# A helical minibinder on the surfactin synthase thioesterase subunit

The surface covered by the binder was a patchwork of short helices and loops on the surfactin synthase thioesterase subunit from Actinomycetes. A nonpolar stretch of leucine and methionine lay beside an acidic edge, while another part presented serine, glutamine and arginine. The 63-residue binder met this surface with three helices.

Target sequence: MTDPVAAVADRWFQPETAPDAETRVFLFHYAGSGASIYRDWPPLIPADISTQCIQLPGRQERLNESMFTDVVPLVETIADRISAELDGRPYAVFGHCMGALIGYRLTVELAERGEQAPVLLGASAWAPKGFRTPPPEQLQVPQEKVVEWARGLGSLPDAVVNDPEAISLMMPAMRADLEVCASYADDGAAVPCPIVTYSADHDPLVDPEAMASWVPRTENYLGNRLFRGMGHFFIHEETTSITADFVRLLRGRVASR

Starting binder: MTFEEEQLIFFLASLEALYGMPPGSVADRVKERLLEAAGISPETFRRFRDEFLRERFGRRRRR

All structures and outcomes here came from computed predictions, with no affinity measured. Each design was made by editing the running best and was compared with it.

## The acidic edge and the nonpolar patch

Design 1 combined E4->D and R29->E and was strongly disfavored by the calculation. Binder E4, in helix 1, had only grazed target G154 and P157, whereas R29 in helix 2 had formed a salt bridge with target E165. The variant had no reliable placement on the target. Reversing that charge could have turned attraction into repulsion, though neither edit was tested alone.

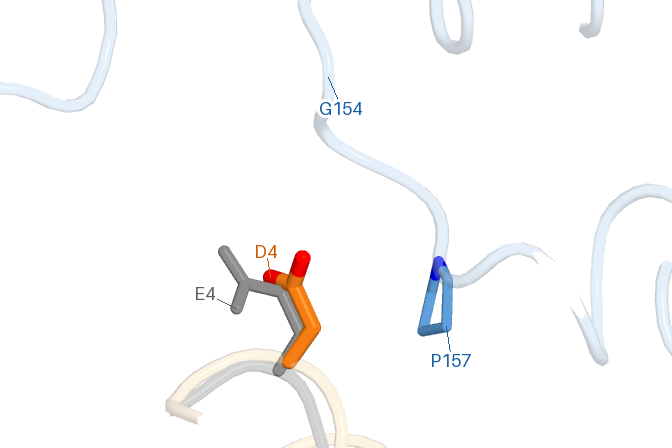
E4->D near target G154 and P157, with the old side chain gray, the new one orange and target residues blue. Each close-up shows one of several predicted models, with close polar atoms joined by dashes; some don't hold up in repeat predictions, and the text doesn't count them.

The calculation also heavily disfavored design 2, with F11->W, V30->M and E51->D. Binder F11 had rested on target L169 and M170, V30 on target E165, A166 and L169, and E51 had paired with target R39. No dependable pose emerged. Larger side chains may have crowded the patch, or the shorter aspartate may have fallen short of the arginine.

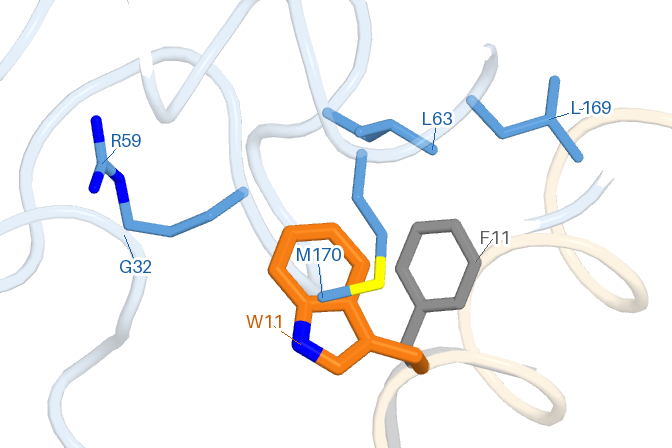
F11->W with target L63, L169 and M170.

V30->P and R62->Y made up design 3, which was sharply disfavored. Binder R62, in the tail, had made no lasting contact, and the variant's position was uncertain. Proline lacks a backbone NH and tends to disrupt a helix, so it may have disturbed helix 2 where V30 met target A166 and L169.

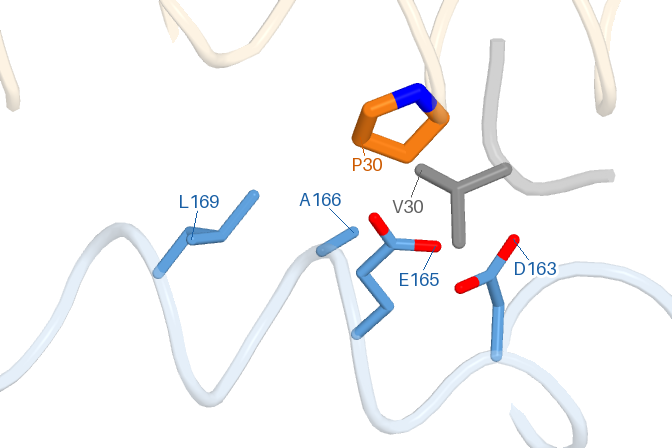
V30->P beside target D163, E165, A166 and L169.

Design 4, carrying V30->N and F52->Y, was disfavored by a wide margin. It put a polar amide in place of the valine against target L169 and added a hydroxyl to the helix 3 ring that had lain on target Q60. The binder could not be placed with confidence, so the cost of the lost nonpolar packing remained an inference.

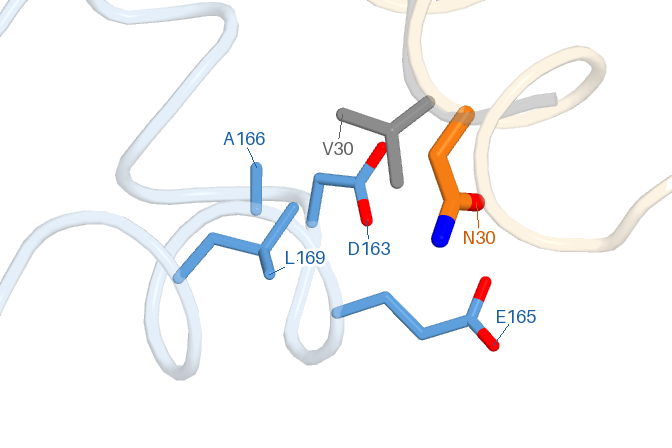
V30->N laid onto the earlier pose, with target D163, E165, A166 and L169.

## The two ends of the binder

With F3->L and F57->M, design 5 was plainly disfavored. Binder F3 had packed against target I37 and H236, and F57 against target Q60 and E61. Neither replacement held a steady contact, and the binder shifted. Its Q7 lost a hydrogen bond to target S36, F11 left target L169, and E4 gained a backbone hydrogen bond to target D158 while nearing that residue's like charge. One or both rings may have helped fix the binder's position.

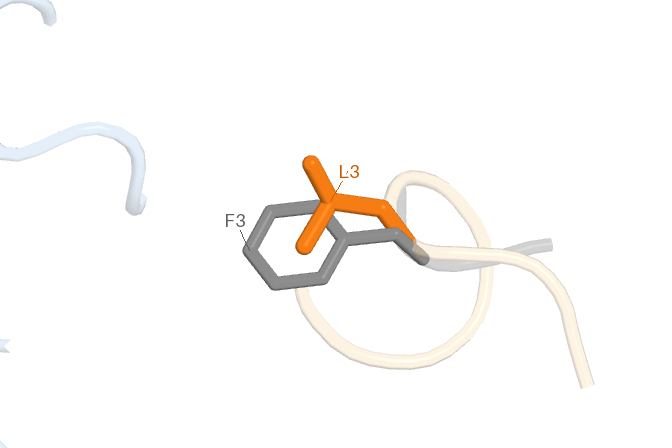
F3->L, with the old binder laid onto the new pose and no target residue close enough to draw.

Design 6 paired F3->R with R33->Q and was strongly disfavored. Binder position 3 traded its ring against target I37 and H236 for a flexible cation, while position 33 gave up the charge that had bridged target D163 and E165. Either loss could explain why no credible pose was found.

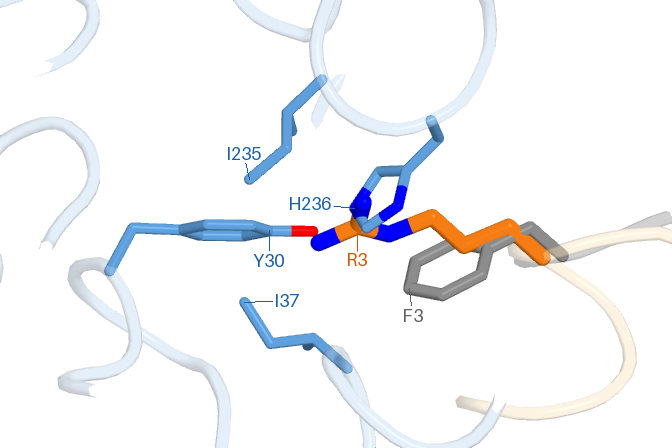
F3->R laid onto the earlier pose, among target Y30, I37, I235 and H236.

## Contacts along helices 1 and 3

The calculation markedly disfavored L15->Q with E51->Y, design 7. Binder L15 had made a leucine-to-leucine contact with target L63, and E51 a salt bridge with target R39. The edits made the former polar and the latter neutral, plausibly spoiling both matches, and the placement became unreliable.

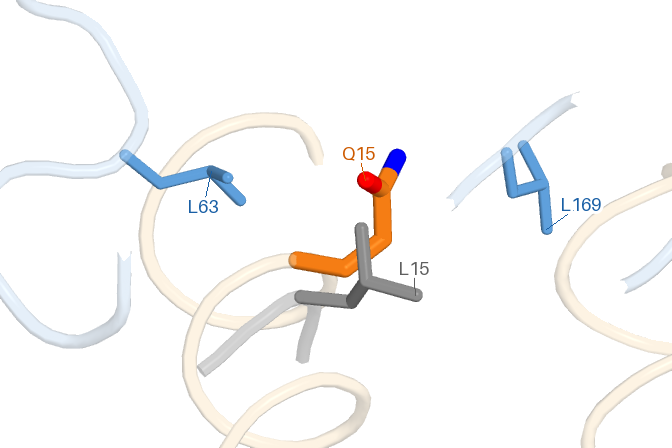
L15->Q next to target L63 and L169.

Design 8 brought together Q7->A, E55->R and R56->M and was heavily disfavored. Binder Q7 had hydrogen-bonded to target S36, and R56 to target Q14 and the backbone of A35. Alanine and methionine side chains could not replace those bonds. Binder E55, which had just brushed target R39, took on that residue's charge. With no trustworthy pose, these possible costs could not be separated.

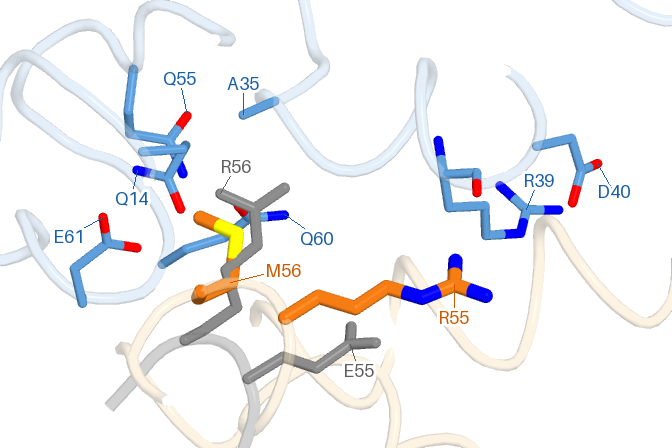
R56->M and E55->R near target Q14, A35, R39 and Q60.

E4->N with R62->Y, design 9, was clearly disfavored. Where the binder's glutamate had scarcely reached the target, asparagine hydrogen-bonded to the backbone of target G154 and packed on P157. Binder position 62 had no stable contact before or after. The contacts did not explain this outcome.

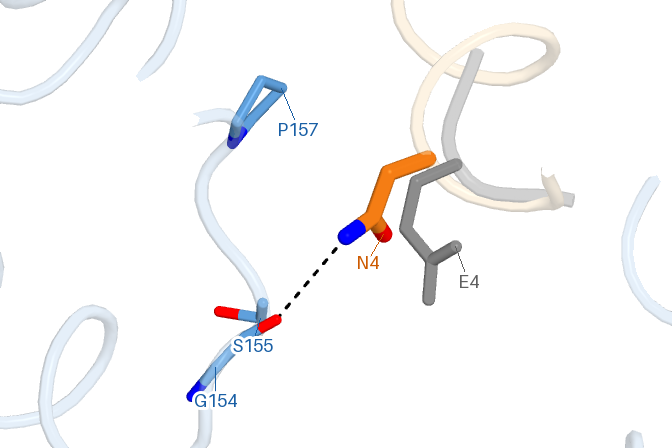
E4->N by target G154, S155 and P157.

Design 10 used F11->Y and V30->L, and the calculation plainly disfavored it. Binder Y11 stayed on target L169 and M170, added L63 and hydrogen-bonded to the L169 backbone. Binder L30, however, only skimmed the residues that valine had packed against, and binder V26 and R29 both lost target E165. Helix 2 seemed to sit less snugly, which may have outweighed the gains.

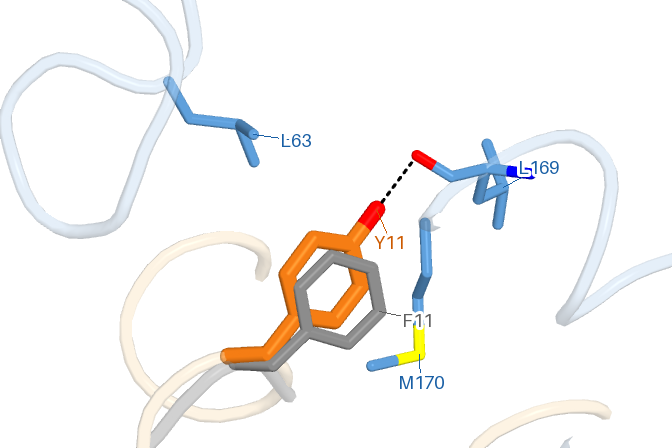
F11->Y against target L63, L169 and M170.

E6->M and L18->F left design 11 strongly disfavored. Binder E6 had packed on target R39 and formed a salt bridge with it, and L18 had touched target L63. The modelled position was again uncertain. Methionine removed the charge, and the phenyl ring may have been too bulky for its site.

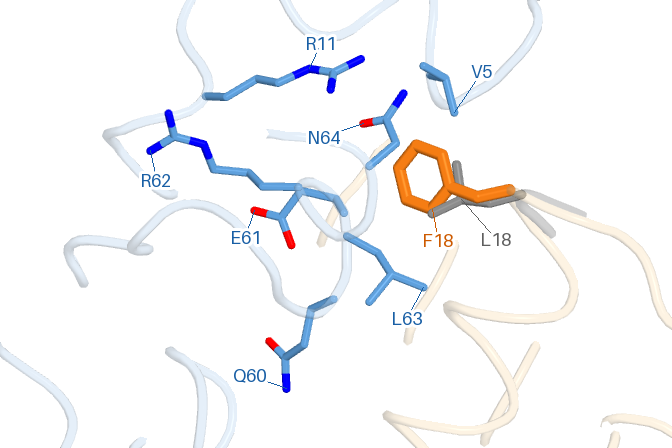
L18->F beside target V5, Q60, E61, L63 and N64.

## The start of helix 1

Design 12 combined F3->W and E4->Q and was strongly favored by the calculation, becoming the running best. Binder W3 packed on target F233 and H236, where phenylalanine had met I37 and H236. Binder Q4 turned a glancing contact into a hydrogen bond with the target G154 backbone and packing on L156 and P157. Binder Q7 picked up target I37, although E6 lost its salt bridge to target R39. The broad indole plausibly suited the aromatic surface and the amide the exposed backbone, but neither could be credited alone. Both edits were carried forward.

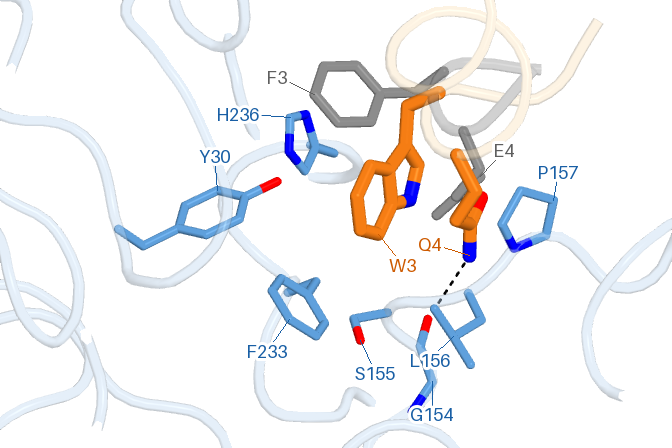
F3->W and Q4 from the E4->Q edit, with target G154, L156, P157, F233 and H236.

Against this running best, Q4->L and R60->L in design 13 were sharply disfavored. Binder L4 packed on target S155, L156 and P157 but could not hydrogen-bond to G154. Binder L8 and A37 also came away from target P157 and A159, respectively. Position 60 of the binder had no steady contact in either form. Packing alone apparently did not replace the amide, though an indirect effect of the tail edit remained possible.

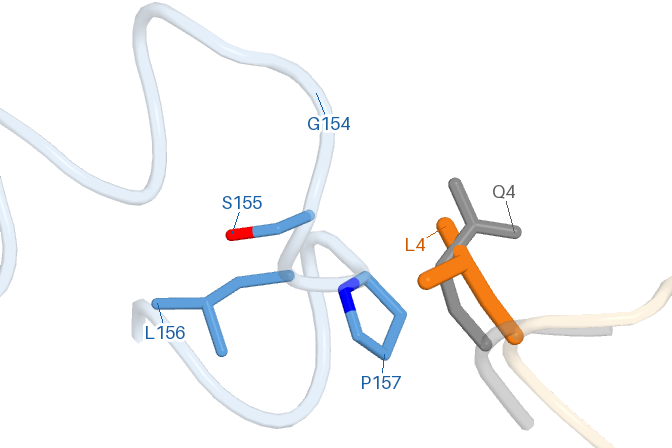
Q4->L along target G154, S155, L156 and P157.

## The middle of helix 1 and its neighbors

Design 14, with F11->L, L15->H and R33->Y, was disfavored by a large margin. Binder L11 kept the ring's partners, target L63, L169 and M170, but H15 left L169 and only grazed L63. Binder Y33 lay against target V160 and D163 without the former salt bridges to D163 and E165. Those losses probably outweighed binder E6 regaining its bridge to target R39.

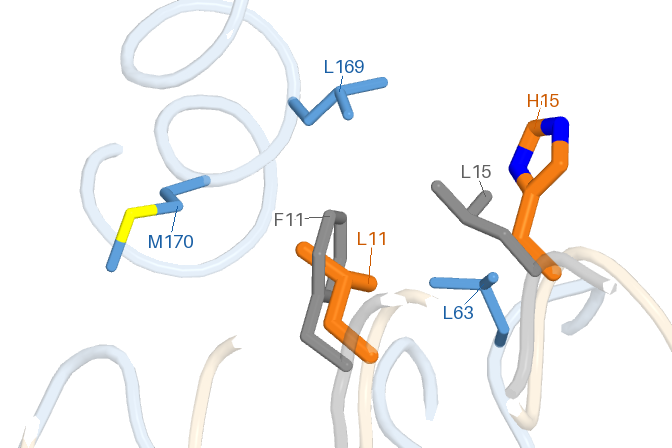
F11->L and L15->H near target L63, L169 and M170.

Q7->E, F11->Y and F52->Y formed design 15, which the calculation clearly favored, and all were kept. Binder E7 gave up target S36, retained I37, reached H236 and formed a salt bridge with R39. That arginine also regained binder E6 while losing binder E51. Binder Y11 moved from target L63, L169 and M170 to Q60, and Y52 exchanged packing on target Q60 for a hydrogen bond to E61. Better polar pairing may explain the gain. Both tyrosines had appeared in disfavored designs with different companion edits, so neither was shown to help by itself.

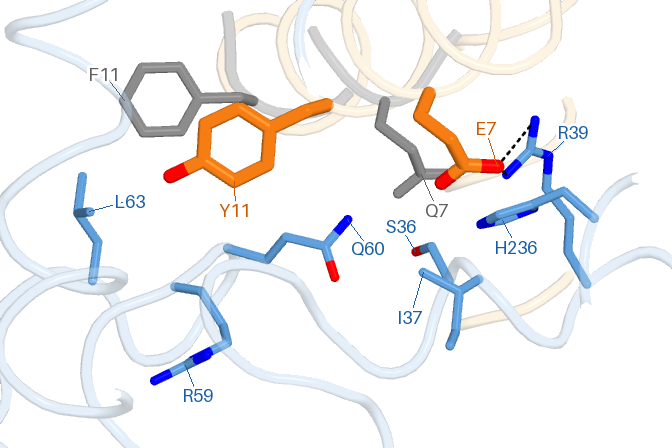
Q7->E and F11->Y among target S36, I37, R39, Q60, L63 and H236.

## The whole interface

Design 15 was the best overall, strongly favored over the start and with a confidently predicted interface. It carried F3->W, E4->Q, Q7->E, F11->Y and F52->Y.

Final binder: MTWQEEELIFYLASLEALYGMPPGSVADRVKERLLEAAGISPETFRRFRDEYLRERFGRRRRR

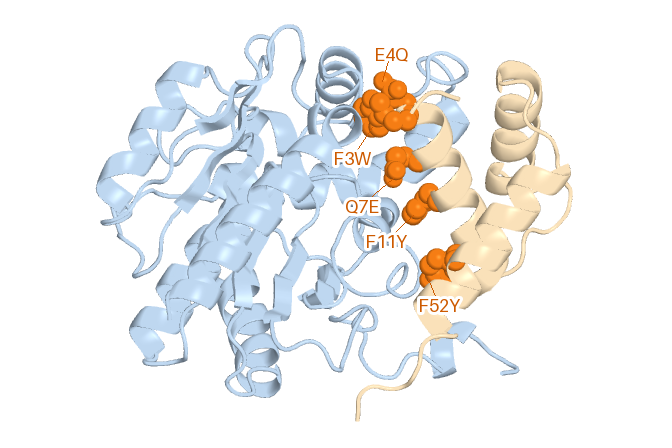
The final complex, with the target pale blue, the binder pale orange and side chains that differ from the start as orange spheres.

As far as combined edits could show, the predictions favored a large aromatic at binder position 3 against target F233 and H236, and glutamine at 4 to reach the G154 backbone. They favored acids at binder 6 and 7 facing target R39, and arginines at 29 and 33 facing the acidic edge at target D163 and E165. Compact valine at binder 30 suited target A166 and L169. Around target Q60 and E61, the favored arrangement used tyrosines at binder 11 and 52 with R56, while binder F57 supplied nearby packing.

The predictions argued against designs that removed or reversed the charges at binder 6, 29, 33 or 56, gave up the ring at 3, put leucine at 4, made 15 polar, or replaced V30 with a longer, polar or helix-breaking residue.